Q: Which surface of the target does this binder cover?

A: The target is a Roadblock/LAMTOR2 domain-containing protein from a Thorarchaeota archaeon. The 65-residue minibinder lays two helices over a largely hydrophobic patch of target helices, edged by loops and charged side chains. The structures and binding effects here may be plausible, but all are computed rather than measured.

Q: Here is the target sequence: MPFDDIDEFEKEFSEGKLKIRIVELENGLLILLSDSEKYRMGHSAAAIPPSHTRPQPTSTGLFSTGPDSVLVRTLAERVADITKQMVMIVAGVQDLNPNTMIELMQLLKNHFVQ

And the starting binder: SKEKKQAKLALKALENNGVDPADAMAVAEYYSPYYGSVDFEGMSPKEIIDKAIEIVKEELKEAEQ

Backbone model:
Amino acid sequence: MPFDDIDEFEKEFSEGKLKIRIVELENGLLILLSDSEKYRMGHSAAAIPPSHTRPQPTSTGLFSTGPDSVLVRTLAERVADITKQMVMIVAGVQDLNPNTMIELMQLLKNHFVQ
Amino acid sequence: SKEKKQAKLALKALENNGVDPADAMAVAEYYSPYYGSVDFEGMSPKEIIDKAIEIVKEELKEAEQ
Repeated sequence: MPFDDIDEFEKEFSEGKLKIRIVELENGLLILLSDSEKYRMGHSAAAIPPSHTRPQPTSTGLFSTGPDSVLVRTLAERVADITKQMVMIVAGVQDLNPNTMIELMQLLKNHFVQ
Repeated sequence: SKEKKQAKLALKALENNGVDPADAMAVAEYYSPYYGSVDFEGMSPKEIIDKAIEIVKEELKEAEQ
């Protein structure tokens, strides 16, 4: 039987194909991204959803700063807000860019919300 | 160049209907020379998207050659 706590799929984006693996944890989501045959470590971020006492999303980046950190932190914050769960994203993607972030966000929104 | 192609695609994405302001803010911050230096306080969703477009267009000054 397939694992019921893991969703895996591939999507063609404007800049190339990405592999996406979503792992449900008891207290959150782990999302792996790859532009190659295997998943790998890369720019990562963790986020928690907003709450009544902290209405803004909170995130931190791992292994990167600057522009690369912005994109992966945004993905984590947005998914955490949509799902109301803690989220960690590991982006094993060499050239994550703003257009890919927008397209990926649309795909993830469709996956979780509708 | 690759960076110019990516910025051109980002601009097209921002100009499409349905872009979430939060995504536009991230694009603006990516192209800003300073982390978290872009100030969106008090801006409407449209103003946020327009600001992001302006920032990307500054990156793309060569697109009209």

Before I put Y to H at position 30 on the order sheet, tell me: does it hurt binding?

A: Yes, predicted binding suffers. Y30, on the binder's second helix, rests against target P67, L71 and P98. With histidine there is no reliable placement, which suggests that a smaller, more polar ring serves this hydrophobic patch poorly. Y30 stays.

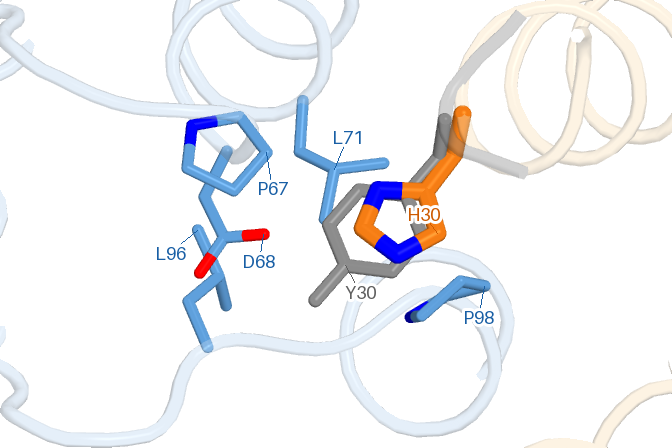
Y to H at position 30, with the old side chain gray, the new one orange, and target residues including P67, L71 and P98 blue. Only one of the repeated predictions is pictured each time, with dashes for its possible hydrogen bonds; the description keeps to bonds found in a majority of the models.

Q: Does A to Y at position 26 leave binding unchanged?

A: No, predicted binding goes down. A26, also on the second helix, sits against target T74. The variant's binding position is uncertain, but a space that suits a methyl group may be too tight for a ring. Alanine is kept.

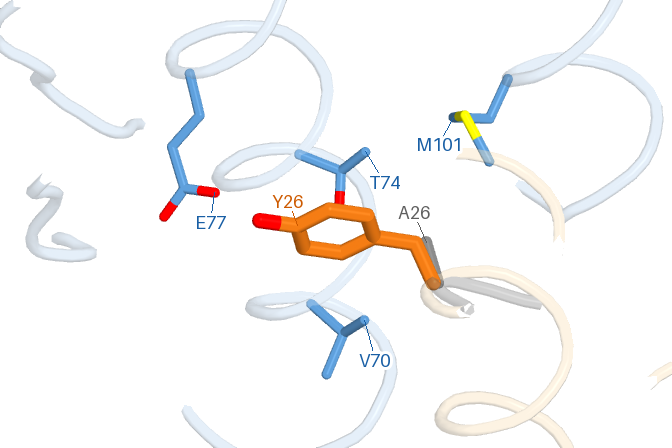
A to Y at position 26, laid onto the earlier design's pose, with target V70, T74, E77 and M101.

Q: If we introduce K to R at position 5, should we expect the binder to improve?

A: Yes, a large improvement is expected. K5, on the first helix, only grazes target E15, whereas arginine forms a salt bridge with it, probably helped by its longer reach and broad charged tip. Binder A26 also gains contact with target M101. This variant becomes the best design so far.

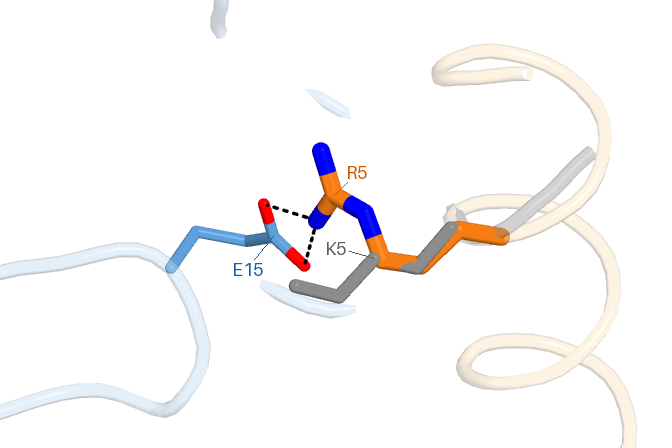
K to R at position 5, with target E15.

Q: Is binding enhanced by Q to R at position 6?

A: No, it is predicted to diminish. Binder Q6 hydrogen-bonds to target D95 and leans on N97. Arginine touches both and forms salt bridges with target E15 and D95, but binder K2 loses its packing against D95. Neighbouring positive side chains may be competing for the same acidic partners. Q6 stays.

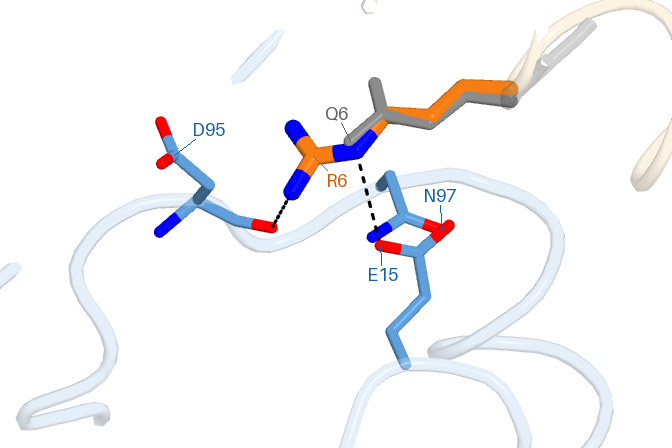
Q to R at position 6, with target E15, D95 and N97.

Q: Would you expect D to I at position 39 to destabilise the complex?

A: No, predicted stability stays about the same. Position 39 lies in a binder loop, where neither side chain makes lasting contact with the target. The swap is not carried forward.

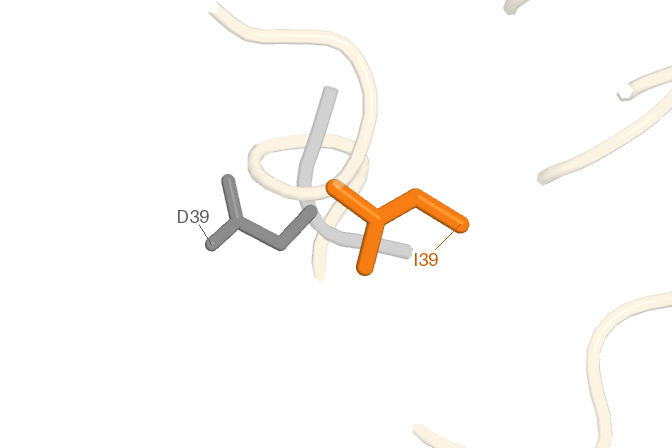
D to I at position 39, with no target residue close enough to draw.

Q: Does D to Q at position 20 compromise recognition of the target?

A: Yes, in the prediction it does. D20, in the loop before the binder's second helix, forms a salt bridge with target R78. Neutral glutamine still touches R78 but loses the charge pairing, which likely outweighs a new contact between binder Y30 and target V70. D20 is retained.

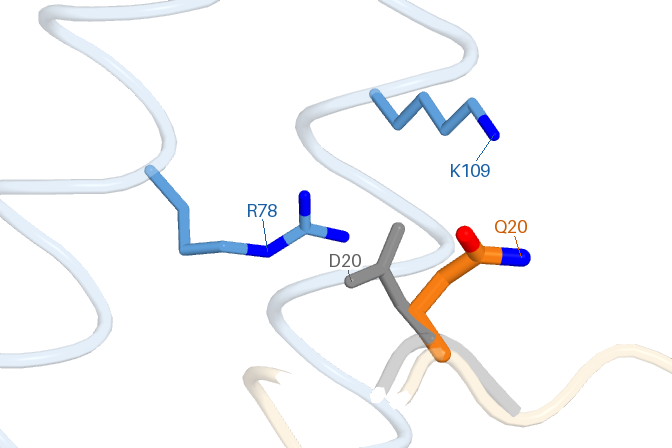
D to Q at position 20, with target R78 and K109.

Q: Before I order A to F at position 26, does it hurt binding?

A: Yes, predicted binding suffers badly. In the best design so far, A26 nestles against target T74 and M101. Phenylalanine, like tyrosine, leaves the binder without a dependable placement, pointing to ring bulk rather than tyrosine's hydroxyl as the likely trouble. A26 stays.

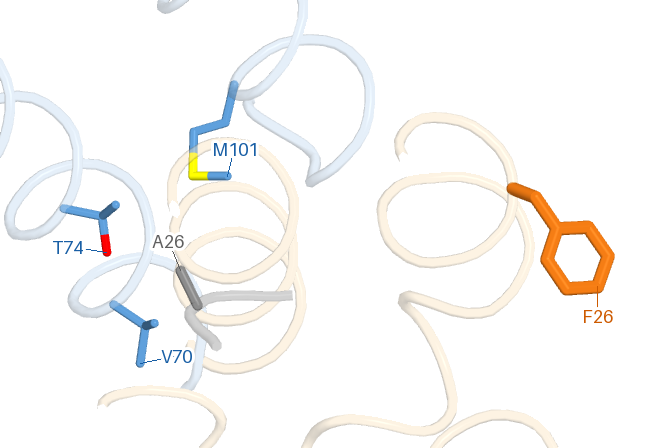
A to F at position 26, laid onto the earlier design's pose, with target V70, T74 and M101.

Q: Does A to R at position 22 leave binding unchanged?

A: No, predicted binding goes up. A22, early in the second helix, only brushes target T74 and R78. Arginine lies along R78 and reaches target D81 to form a salt bridge, which apparently outweighs having two positive charges close together. This variant, carrying R5 and R22, is now the best design so far; its Y30 also gains contact with target V70.

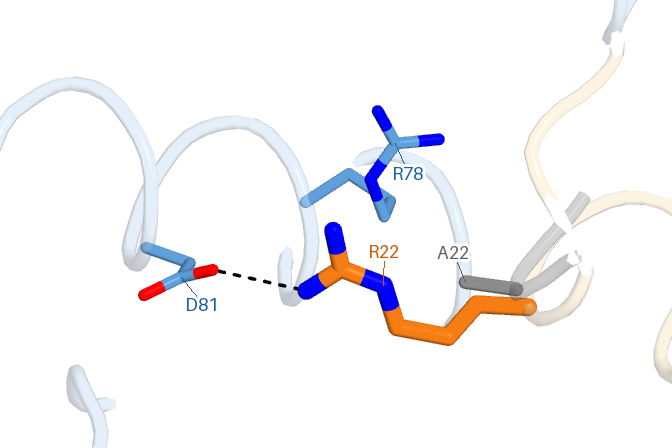
A to R at position 22, with target R78 and D81.

Q: If we introduce E to D at position 41, should we expect an improvement?

A: No, expect no meaningful change. The swap shortens a binder loop side chain while keeping its charge, and neither version steadily engages the target. E41 remains.

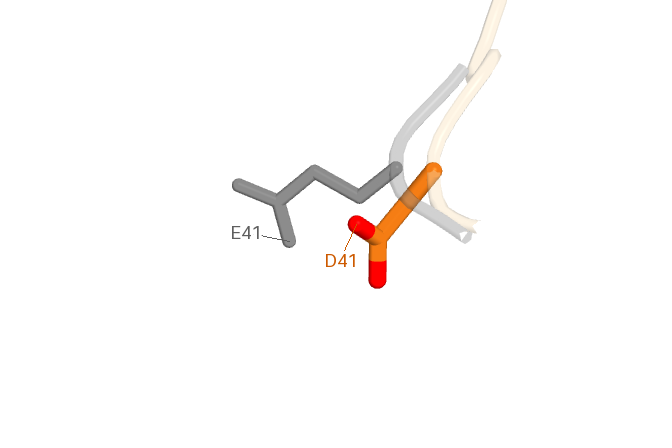
E to D at position 41, with no target residue close enough to draw.

Q: Is binding enhanced by Q to N at position 6?

A: No, predicted binding is greatly diminished. Asparagine keeps the amide but is one carbon shorter, so it may fail to reach target D95 and N97 as glutamine does. That is an inference, since the variant has no trustworthy bound arrangement. Q6 is kept.

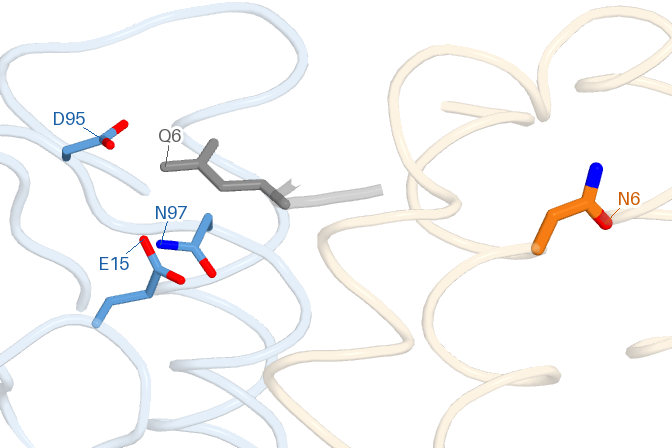
Q to N at position 6, laid onto the earlier design's pose, with target E15, D95 and N97.

Q: Would you expect R to K at position 22 to destabilise the complex?

A: Yes, the complex is predicted to be less stable. Lysine still lies against target R78, but the salt bridge to target D81 is gone. Positive charge alone seems insufficient without arginine's reach and shape, so R22 stays.

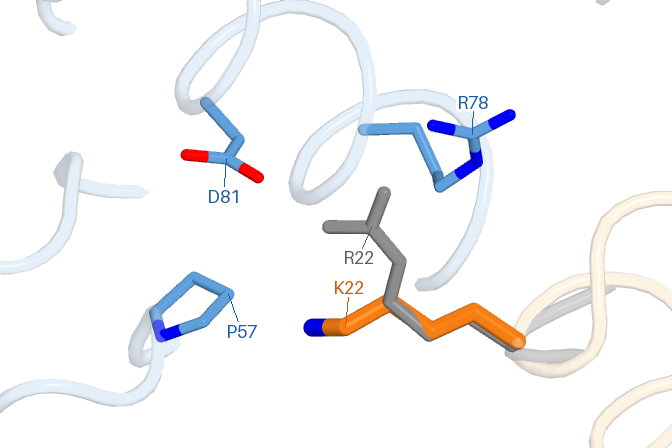
R to K at position 22, with target P57, R78 and D81.

Q: Does D to V at position 23 compromise recognition?

A: Yes, modelled recognition is compromised. D23, on the second helix, forms a salt bridge with target R78 and touches M101 and M105. Valine meets target I102 and M105 but cannot pair with R78. Binder R22 also shifts toward target R73 and T74, losing its bridge to D81. The lost charge pairs probably cost more than the new packing returns, even with binder A10 now meeting target N99. D23 is kept.

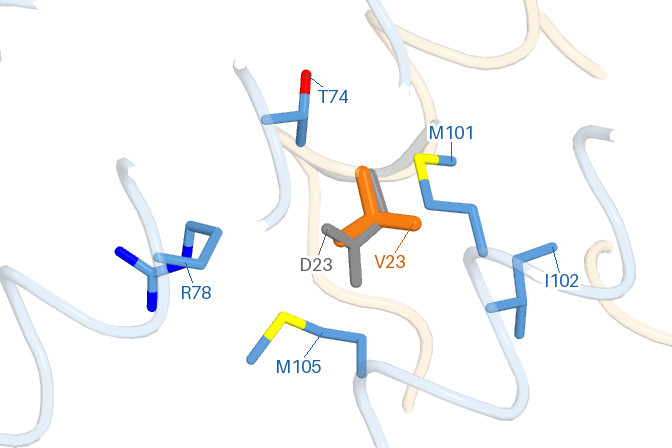
D to V at position 23, with target T74, R78, M101, I102 and M105.

Q: Before E to H at position 29 goes on the order sheet, does it hurt binding?

A: No, it is predicted to be essentially neutral. E29, on the second helix, skims target V70, while histidine settles against V70 and P67. Binder P33 also gains contact with target P67, but binder Y30 loses target V70, so the changes may cancel. The swap is not adopted.

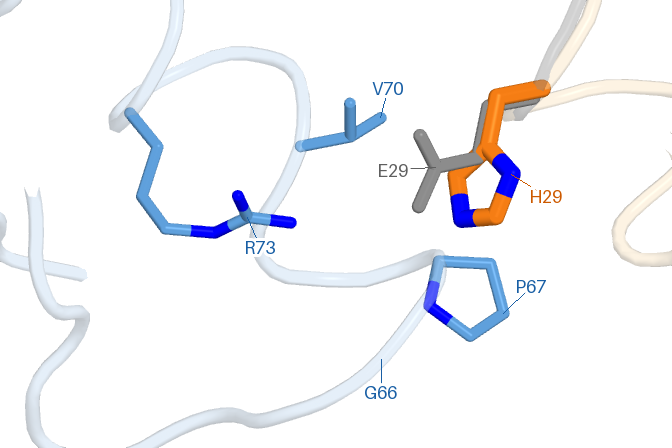
E to H at position 29, with target G66, P67, V70 and R73.

Q: Does R to D at position 22 leave binding unchanged?

A: No, predicted binding drops sharply. Aspartate touches target R78 without forming a salt bridge, and the bridge to target D81 is lost. A short acidic side chain probably suits the neighbourhood of D81 poorly. A new salt bridge from binder D20 to target K109 does not rescue the variant, and R22 stays.

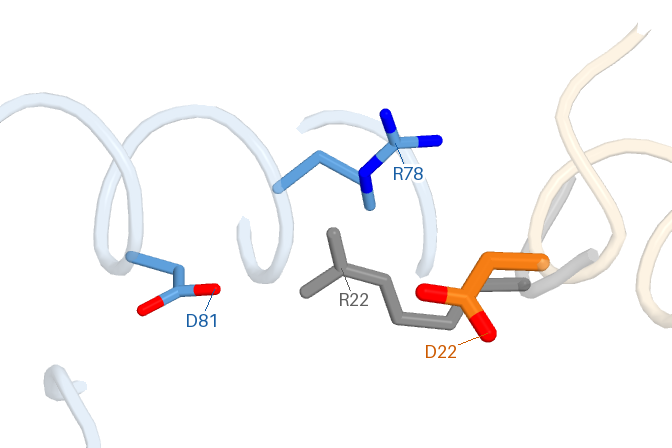
R to D at position 22, with target R78 and D81.

Q: If we introduce S to Y at position 37, should the binder improve?

A: No, expect about the same binding. Serine in this binder loop has no persistent contact with the target, and the much larger tyrosine finds none either. S37 remains.

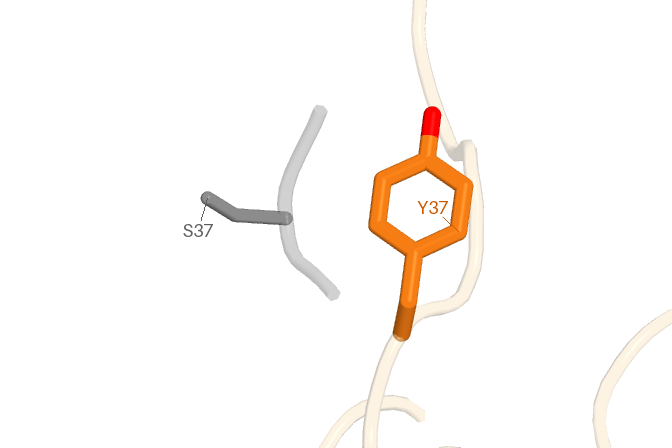
S to Y at position 37, with the old binder laid onto the new pose and no target residue close enough to draw.

Q: Is binding enhanced by A to I at position 13?

A: No, it is predicted to be far weaker. A13, on the first helix, sits against target I102. Isoleucine touches both I102 and N99, and binder Q6 gains a backbone hydrogen bond to N99. However, binder L9 loses contact with target E15, and binder A26 with target M101. The branched side chain may wedge the binder out of its close fit. A13 is kept.

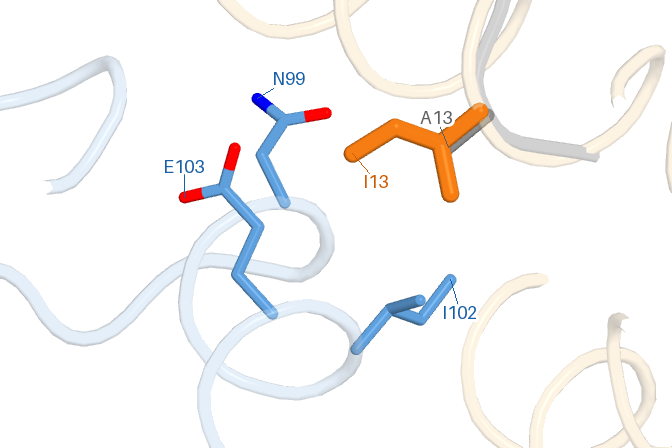
A to I at position 13, with target N99, I102 and E103.

Q: Which design comes out best overall?

A: The one combining K to R at position 5 with A to R at position 22. It is predicted to bind far better than the start, and its interface is modelled with confidence.

Its sequence is: SKEKRQAKLALKALENNGVDPRDAMAVAEYYSPYYGSVDFEGMSPKEIIDKAIEIVKEELKEAEQ

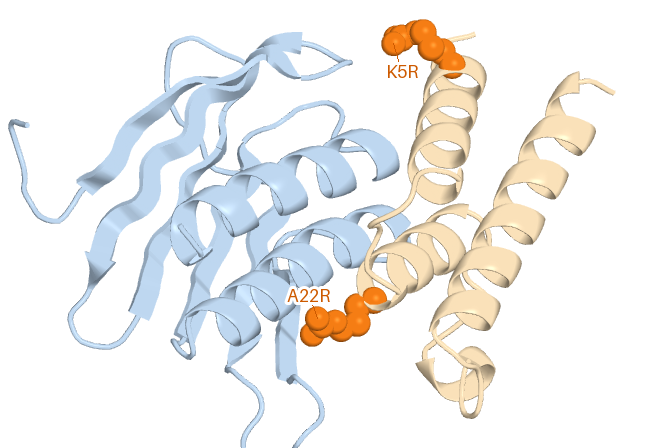
The whole final complex, with the target pale blue, the binder pale orange, and the changed binder side chains R5 and R22 as orange spheres.

Q: So what does this target want from a binder?

A: The predictions favor a snug hydrophobic centre bordered by well-placed charges. In the centre, binder Y30 covers target V70, L71 and P98, and tyrosine does better there than histidine. Binder V27 and Y31 also meet target P98, though no swap tests them. Small side chains are favored at binder positions 13, facing target I102, and 26, facing target T74 and M101.

Around the edge, the predictions favor arginine at binder positions 5 and 22, pairing with target E15 and D81, and aspartate at 20 and 23, pairing with target R78. Glutamine suits position 6, reaching target D95 and N97.

They argue against adding bulk at 13 or 26, removing the charge at 20 or 23, using lysine or aspartate at 22, and using asparagine or arginine at 6. The swaps at binder position 29 and at loop positions 37, 39 and 41 offer no meaningful predicted gain.